A tryptophan on a loop of the target, a eukaryotic peptidyl-prolyl cis-trans isomerase, marks this binding site. Arginines and lysines surround it in the sequence, and nearby lies a short helical stretch of serines and alanines ending in an aspartate.

The target sequence is: MSQSNGVEAVRCSHILVKHKGSRRPSSWREKVIKRDRNQAQAKIAKLRKMISNHEASFEVLAAAESDCSSAADGGDLGWFKRGVMQKPFEVASFALSIGELSEQIETSSGIHIIMRTG

The starting design, a 70-residue minibinder, is: QQEYSPRERRRLRRMLRRLRRRVRRALRENPNPPERVRLAEQLARQVGGKEYREIMEDLVLDIVEEFFLQ

Predicted structure:
Amino acid sequence: MSQSNGVEAVRCSHILVKHKGSRRPSSWREKVIKRDRNQAQAKIAKLRKMISNHEASFEVLAAAESDCSSAADGGDLGWFKRGVMQKPFEVASFALSIGELSEQIETSSGIHIIMRTG
Amino acid sequence: QQEYSPRERRRLRRMLRRLRRRVRRALRENPNPPERVRLAEQLARQVGGKEYREIMEDLVLDIVEEFFLQ
């Protein structure tokens, strides 16, 4: 049986795009987030494409465009174990290989893309 | 409008970096809710001054929530 049980912690960076339905629809970038969920998904899709095509680095786009305070650190969240993050975020993070970029992930915070760095 | 200019965003990102580092350090050293809230309010005033205090206070709530994300 192949298992990922040996991975106790991962290190990830993320980009978060909030929308008006997010639990806190404000950020350091905008006092009031007015984009809807579909617009947030479209923005994340554009950012993901730019990263996948090597048009910009993840860290640069996170610093410029992420609605999370981790934008100040290029999107870095540091190391975390299971049981810490919202479940969809955790599941996606622990499924990634180091260097891998996730698909879009939705949480109550908004729409994410995640890169595992450790 | 309610959007920040690019110049304002660069300034806010610099302040956010300082605020985030200080808030997260404080929470690791003393996660006691009364002391945490008091310290976070102090840090918001120190980092944001009078002009940015309200914005920094709101961002403290985001940082605290992110620190205890489940």
């Amino acid at each position: 049986m192949s298992q990922s049980n040996g991975v106790e912690a991962v290190r990830c960076s993320h980009i978060l795009v909030k929308h008006k339905g997010s639990r806190r629809p404000s950020s350091w970038r905008e006092k009031v987030i007015k984009r809807d969920r579909n617009q947030a998904q479209a923005k994340i899709a554009k950012l993901r494409k730019m990263i996948s095509n090597h048009e910009a680095s993840f860290e640069v786009l996170a610093a410029a465009e992420s609605d999370c305070s981790s934008a100040a650190d290029g999107g870095d969240l540091g190391w975390f174990k299971r049981g810490v993050m919202q479940k969809p975020f955790e599941v996606a993070s622990f499924a990634l290989s180091i260097g891998e970029l996730s698909e879009q992930i939705e949480t109550s915070s908004g729409i994410h893309i995640i890169m595992r760095t450790g | 409008q309610q959007e920040y200019s690019p110049r304002e965003r660069r300034r806010l990102r610099r302040m956010l970096r300082r605020l985030r580092r200080r808030v997260r350090r404080a929470l690791r050293e003393n996660p006691n809710p009364p002391e945490r809230v008091r310290l976070a309010e102090q840090l918001a005033r120190q980092v944001g001054g009078k002009e940015y205090r309200e914005i920094m206070e709101d961002l403290v709530l985001d940082i605290v929530e992110e620190f205890f994300l489940q």

All structures and binding outcomes here come from computation rather than measurement. Each variant is compared with the parent, the best design so far. Mutated positions belong to the binder, and the residues they contact belong to the target.

We begin with Arg9Tyr+Leu69Trp. Arg9, in helix 1, hydrogen-bonds to the backbone of Arg29 despite their like charges, while Leu69, in the tail, grazes Arg23 and Gln86. The predicted effect is neutral, and the parent stays. Tyr9 rests against Trp28 and Trp69 against Arg23, but the hydrogen bond to Arg29 goes, so gains and losses may cancel.

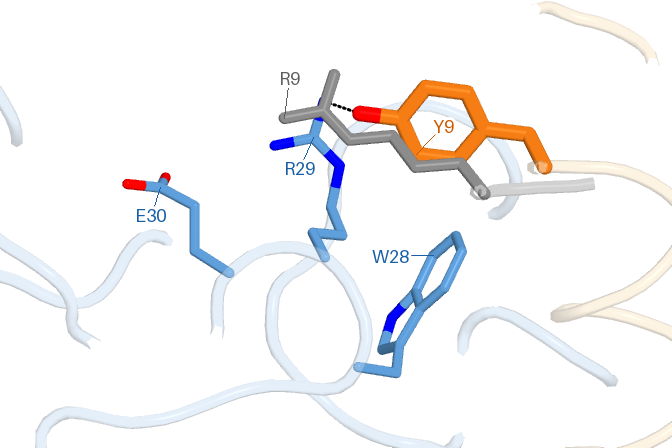
Arg9Tyr beside target Trp28, Arg29 and Glu30, with the old side chain gray, the new one orange and target residues blue. Dashes in these pictures mark polar contacts in a single prediction; the discussion ignores those that don't recur across predictions.

In Glu3Asp+Arg20Leu, Glu3 of the opening loop sits near the like-charged Glu30, and Arg20 of helix 1 hydrogen-bonds to Ser69 and forms a salt bridge with Asp73. The predicted effect is negative. Asp3 reaches the Lys31 backbone, but Leu20 can only lean against Asp73. Binder Arg24 takes over the salt bridge, apparently without making up the loss.

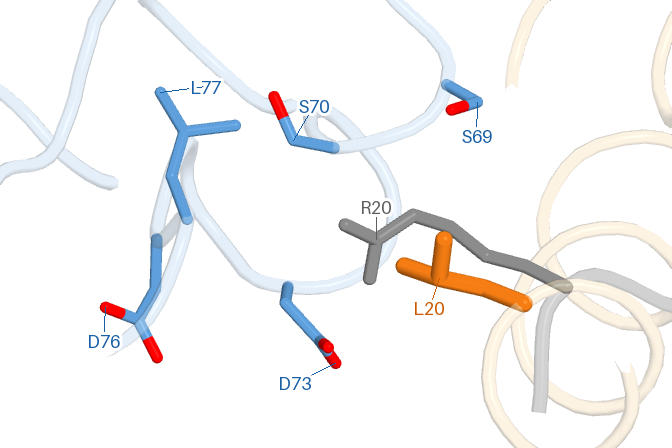
Arg20Leu with target Ser69, Ser70 and Asp73.

Arg13Leu+Glu65Asp changes a helix 1 arginine that lies against Trp28, Ala63 and Ala72, and a helix 3 glutamate paired with Arg23. Here the predicted effect is positive, and this variant becomes the parent. Leu13 nestles among Trp28, Ala71 and Ala72, while Asp65 keeps the salt bridge. That nonpolar patch plausibly suits leucine better than a charged side chain, though either mutation could contribute.

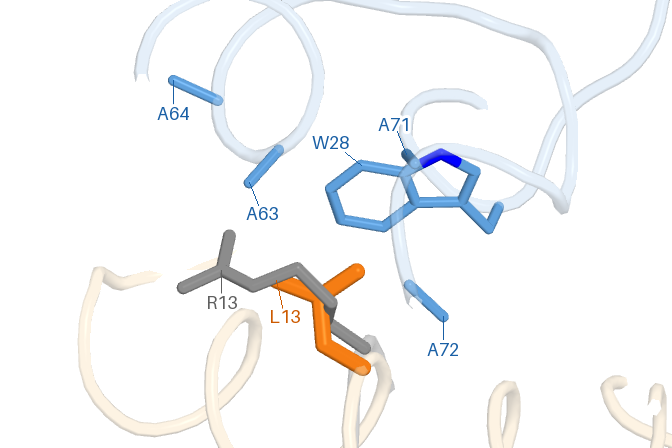
Arg13Leu with target Trp28, Ala63, Ala71 and Ala72.

Next comes Tyr4Gln+Leu59Tyr+Leu61Asp+Ile63Leu. Tyr4 lies against Arg29, and in helix 3, Leu59 meets Trp28, Leu61 brushes target Arg24 and Ile63 touches Ser69. The predicted effect is strongly negative. Gln4 gains hydrogen bonds and Asp61 a salt bridge, but Leu63 draws away from Ser69 and binder Glu66 loses its bond to that serine's backbone. The new polar contacts may not repay the disturbed packing.

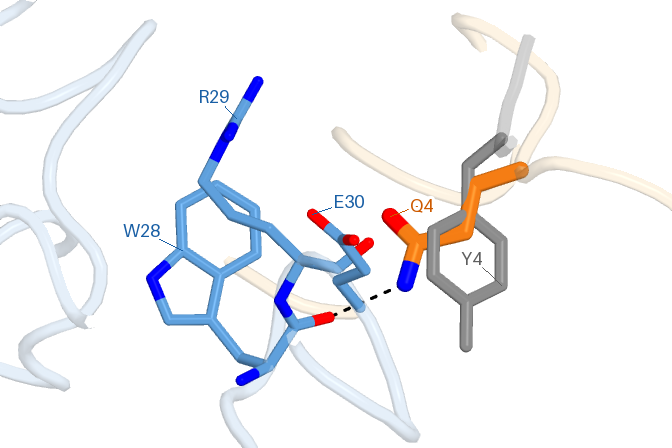
Tyr4Gln with target Trp28, Arg29 and Glu30.

In Arg36Gln+Asp58Glu+Asp62Asn+Ile63Val, Arg36 of helix 2 has no lasting target contact. Asp58 makes a backbone hydrogen bond with target Arg24, Asp62 forms a salt bridge with the same arginine, and Ile63 touches Ser69. The predicted effect is positive, and all four are carried forward. Glu58 pairs with Lys31, and Asn62 hydrogen-bonds to target Arg24 and Ser26, including the serine's backbone, while Gln36 and Val63 offer little contact. An amide both donates and accepts hydrogen bonds, which may suit this loop.

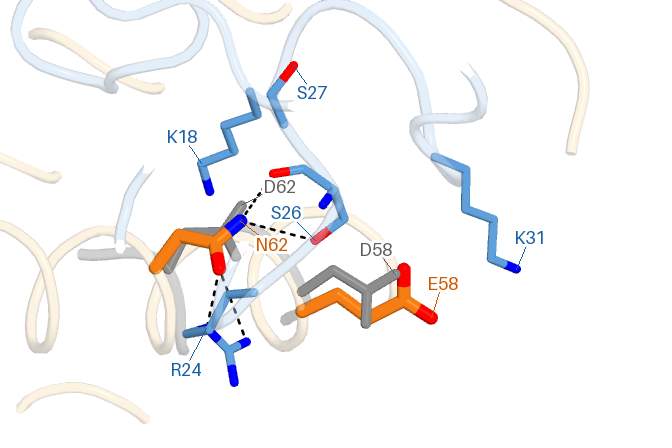
Asp62Asn and Asp58Glu with target Arg24, Ser26 and Lys31.

Arg20Tyr+Asn62Leu replaces that amide along with the arginine that links Ser69 and Asp73. Its predicted effect is strongly negative. Tyr20 spreads over Ser69, Ser70, Ala72 and Asp73, and Leu62 lies along the loop from target Arg24 to Ser27. Both stay in contact but lose their polar bonds, suggesting that covering these surfaces is not enough.

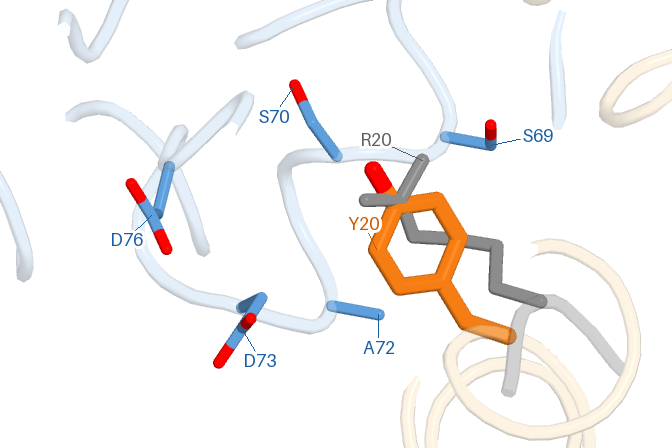
Arg20Tyr with target Ser69, Ser70, Ala72 and Asp73.

Arg9Val+Arg20Met+Glu66Met+Leu69Arg alters the contacts of Arg9 with Trp28 and Arg29, Arg20 with Ser69 and Asp73, and Leu69 with Arg23. It also removes Glu66 of helix 3, which hydrogen-bonds to the side chain and backbone of Ser69. The predicted effect is strongly negative, and no reliable binding arrangement emerges. Neither methionine can replace the bonds to Ser69, which is one possible cause.

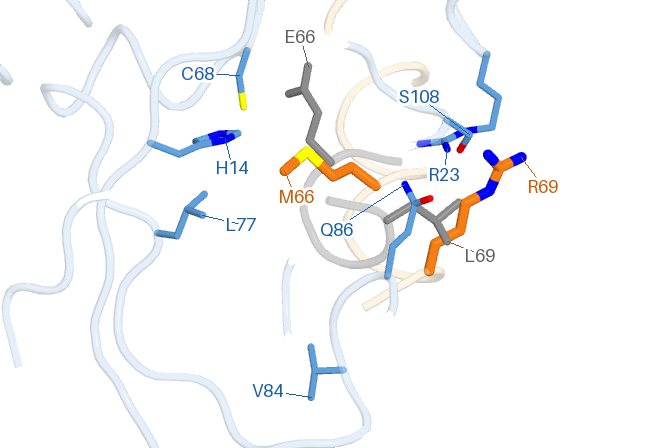
Glu66Met and Leu69Arg, overlaid on the parent's pose, with target Arg23, Cys68 and Gln86.

Leu12Tyr+Arg24Tyr+Glu66Lys+Leu69Phe changes binder Leu12 and Arg24, which only skim Trp28 and Asp73, together with Glu66 at Ser69 and Leu69 at Arg23. The predicted effect is again strongly negative, with the binder's placement uncertain. Lysine cannot accept hydrogen bonds as glutamate does and brings positive charge toward a basic region, though the other mutations may also matter.

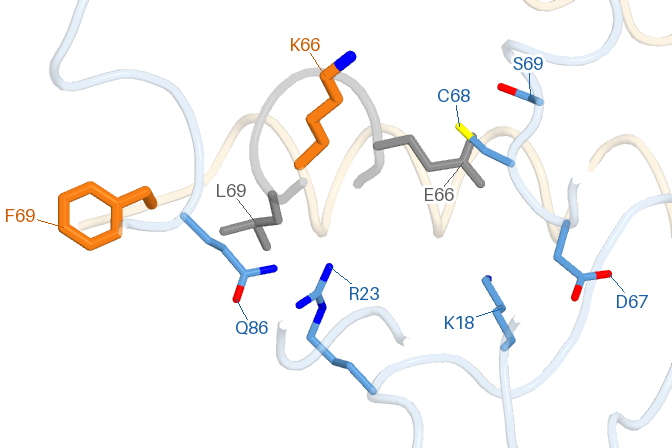
Leu69Phe and Glu66Lys, overlaid on the parent's pose, with target Lys18, Arg23, Ser69 and Gln86.

With Arg9Leu+Leu16Ala, both changes fall in helix 1, where Arg9 holds Trp28 and Arg29, and Leu16 lies against Trp28 and Ser69. The predicted effect is negative. The binder shifts, Leu9 moves to Ala64, Ala16 scarcely reaches Ala72, and binder Tyr4 leaves Trp28 and Arg29. Less packing around the tryptophan probably lets the helix slide.

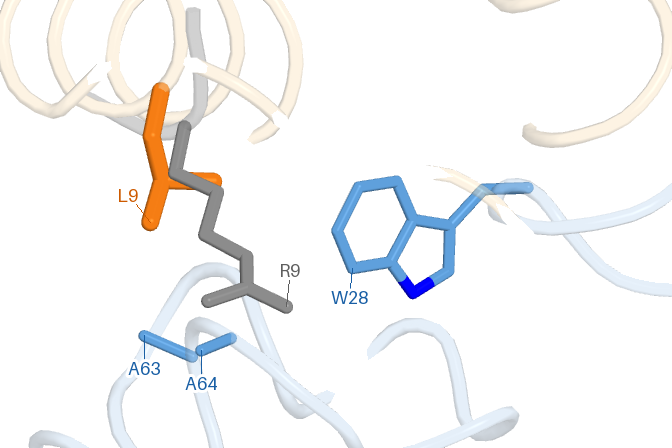
Arg9Leu, with the parent overlaid on the new pose, beside target Trp28, Ala63 and Ala64.

Leu13Arg+Gln70Met restores arginine where leucine meets Trp28, Ala71 and Ala72, and replaces the terminal glutamine, which hydrogen-bonds to His14 and touches Leu77, Met85 and Phe89. This pair has a negative predicted effect. Arg13 keeps only Trp28, and Met70 retains the backbone bond with Gln86 but loses the bond to His14. The result fits a preference for leucine at 13, without isolating it.

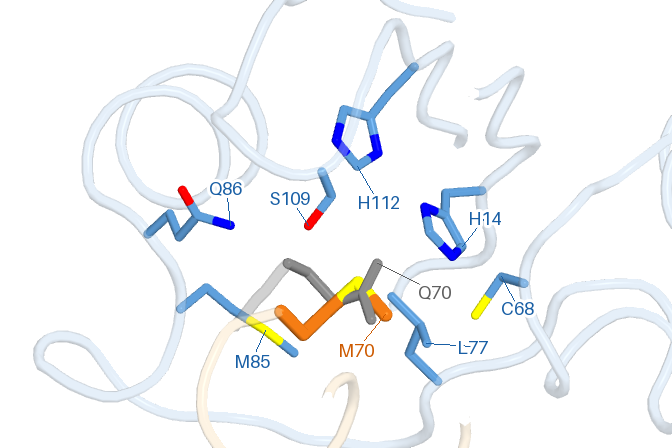
Gln70Met with target His14, Leu77, Met85 and Gln86.

In Tyr4Thr+Arg20Ser, the outgoing tyrosine lies along the loop from Trp28 to Lys31, and the arginine spans Ser69, Ser70 and Asp73. The predicted effect is strongly negative. The binder moves, Thr4 has no lasting contact, and Ser20 hardly reaches Ser69. Both replacements seem too short for their partners.

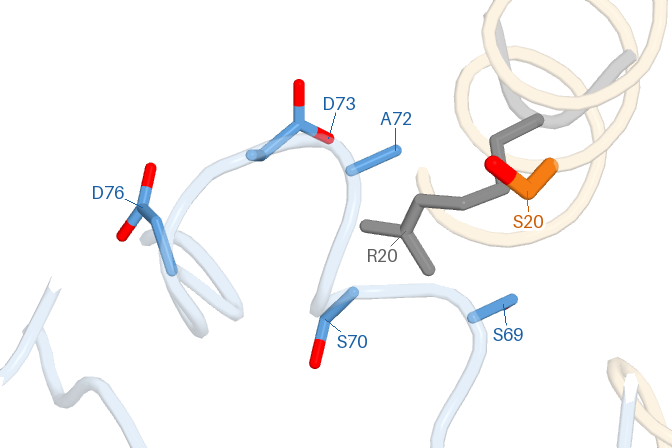
Arg20Ser with target Ser69, Ser70 and Asp73.

Asn62His+Leu69Ile replaces the asparagine bonded to target Arg24 and Ser26, and the leucine that touches Arg23 and makes backbone hydrogen bonds with Arg23, Gln86 and Ser109. The predicted effect comes out negative. His62 still bonds to the arginine but not to Ser26, and Ile69 merely touches Gln86. Bulk at 62 or branching at 69 may spoil the hydrogen-bond geometry.

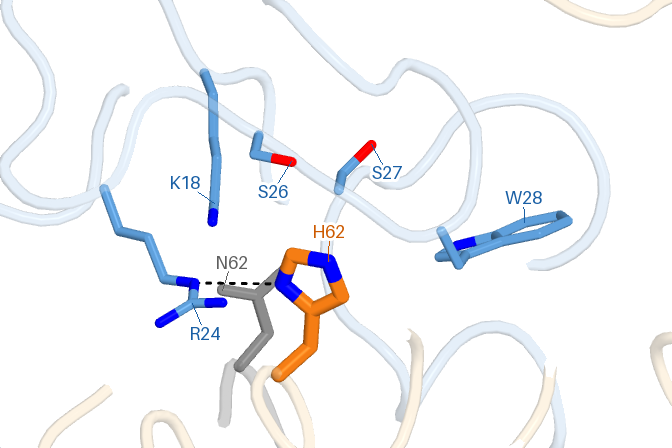
Asn62His with target Arg24, Ser26 and Ser27.

Arg20Asp+Asn62Gln reverses the charge facing Asp73 and lengthens the amide bonded to target Arg24 and Ser26. The predicted effect is strongly negative, and the complex cannot be modelled with confidence. Repulsion between Asp20 and Asp73 is a likely cause, so this says little about glutamine alone.

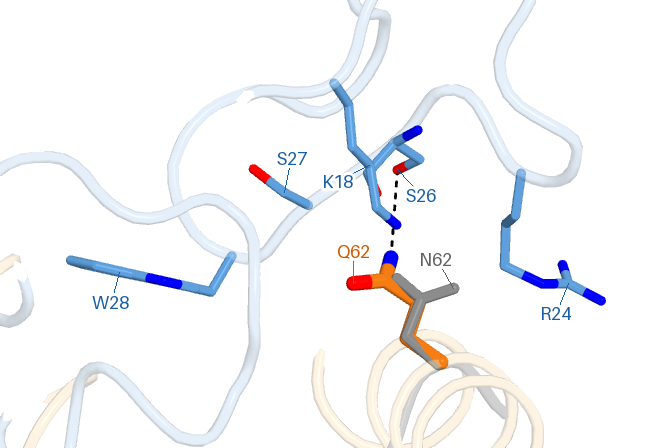
Asn62Gln with target Arg24, Ser26 and Trp28.

In Arg9Gln+Arg24Phe, Arg9 touches Trp28 and bonds to the Arg29 backbone, close to that residue's positive charge, while binder Arg24 just grazes Asp73. The predicted effect is positive, giving a new parent. Gln9 preserves the packing and hydrogen bond without the charge, and binder Glu3 now forms a salt bridge with Arg29. Relief of repulsion is a plausible reason. Phe24 has no steady target contact, though an indirect contribution remains possible.

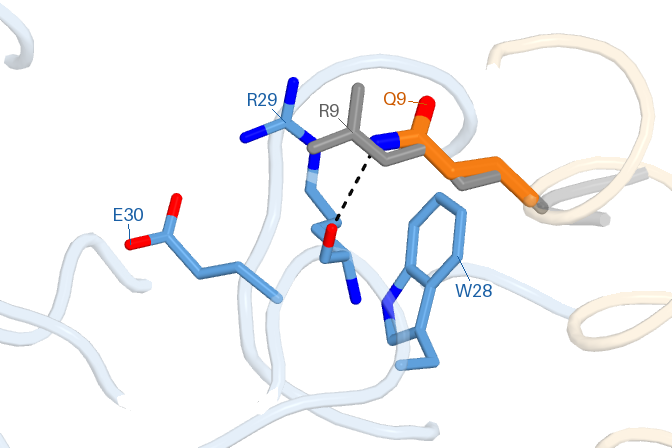
Arg9Gln with target Trp28, Arg29 and Glu30.

Gln42Glu+Asn62Asp changes a helix 2 glutamine with no lasting target contact and the asparagine bonded to target Arg24 and Ser26. The predicted effect is negative. Glu42 stays off the interface, while Asp62 regains its salt bridge but loses Ser26, and binder Arg20 loses its bridge to Asp73. This is the clearest hint that asparagine's hydrogen bonds are worth more here than a charge pair.

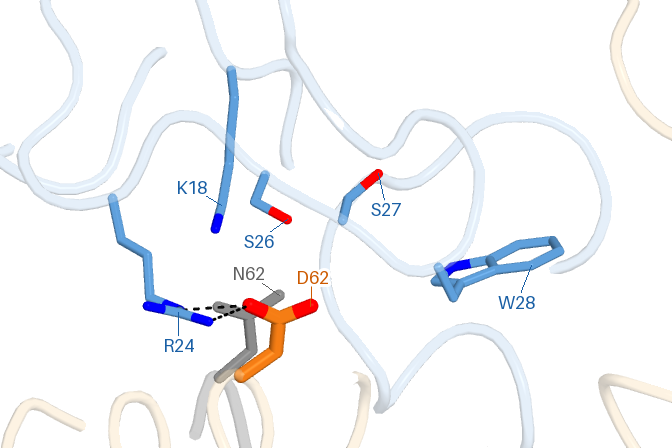
Asn62Asp with target Arg24, Ser26 and Ser27.

Tyr4His+Gln9Trp+Leu13Val+Asn62Asp replaces three residues touching Trp28, as well as the asparagine at Ser26. The predicted effect is strongly negative. His4 loses its hold, Trp9 touches Trp28 without bonding to Arg29, Val13 reaches only Ala72, and Asp62 again trades hydrogen bonds for a salt bridge. The grip on the tryptophan loop appears to loosen at several points.

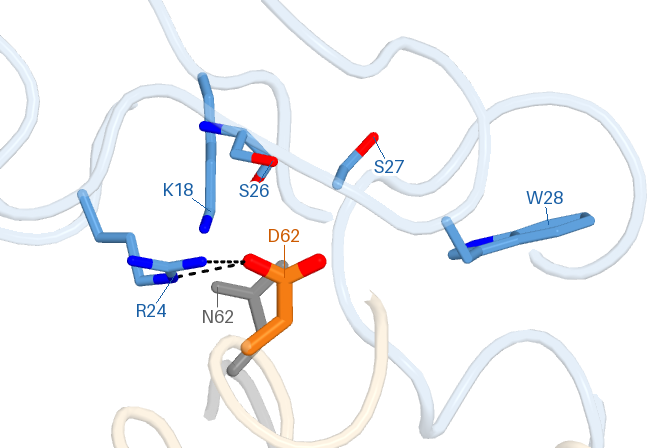
Asn62Asp with target Lys18, Arg24, Ser26 and Trp28.

Leu13Val+Glu66Val shortens the leucine at Trp28, Ala71 and Ala72 and removes the glutamate that touches Cys68 and bonds to Ser69. The predicted effect is strongly negative, with no dependable placement of the binder. Valine probably lacks the reach needed at 13 and cannot supply the side-chain hydrogen bonds at 66. It also favors helices less than either residue it replaces.

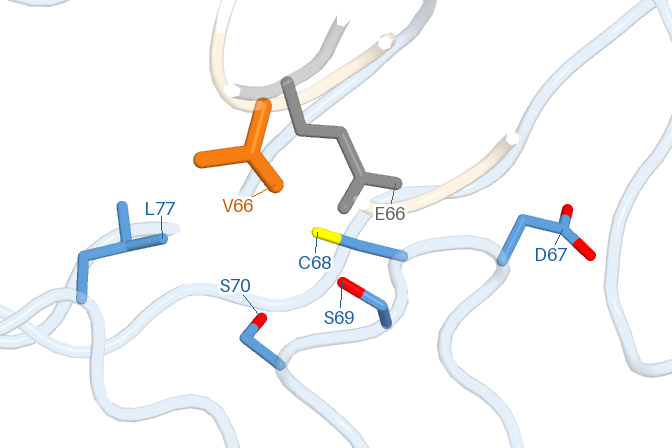
Glu66Val with target Cys68, Ser69 and Ser70.

The best design overall is the Arg9Gln+Arg24Phe variant, which also carries Arg13Leu+Glu65Asp and Arg36Gln+Asp58Glu+Asp62Asn+Ile63Val. It is predicted to be far better than the starting design, and its interface is modelled with confidence.

Its sequence is: QQEYSPREQRRLLRMLRRLRRRVFRALRENPNPPEQVRLAEQLARQVGGKEYREIMEELVLNVVDEFFLQ

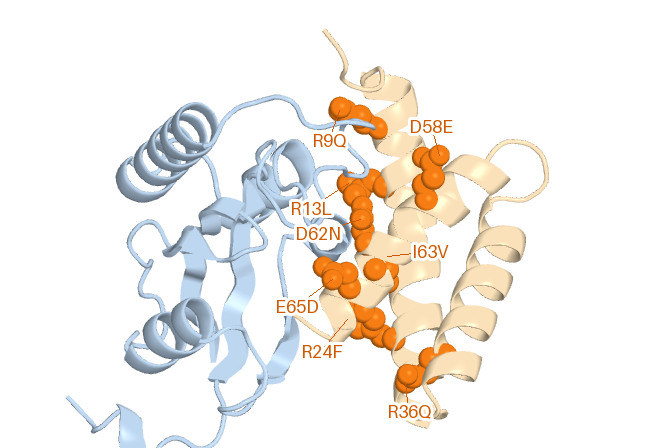
The final complex, with the target pale blue, the binder pale orange and side chains that differ from the start as orange spheres.

Because every variant combines mutations, preferences at single positions remain inferences. Around target Trp28, the predictions favor substantial nonpolar packing from binder Tyr4, Leu13, Leu16 and Leu59, with a neutral glutamine at 9 bonding to the Arg29 backbone. At target Ser69 and Asp73 they favor polar partners, namely arginine at 20 and glutamate at 66, since every variant that replaces either fares worse. Along the basic loop they favor asparagine at 62 for target Arg24 and Ser26, flanked by acids at 58 and 65 for Lys31 and Arg23, while the tail, Leu69 and Gln70, lies against Gln86. They disfavor shrinking the side chains around Trp28, placing like charges opposite Arg29 or Asp73, and exchanging the hydrogen bonds to Ser26 and Ser69 for nonpolar contact.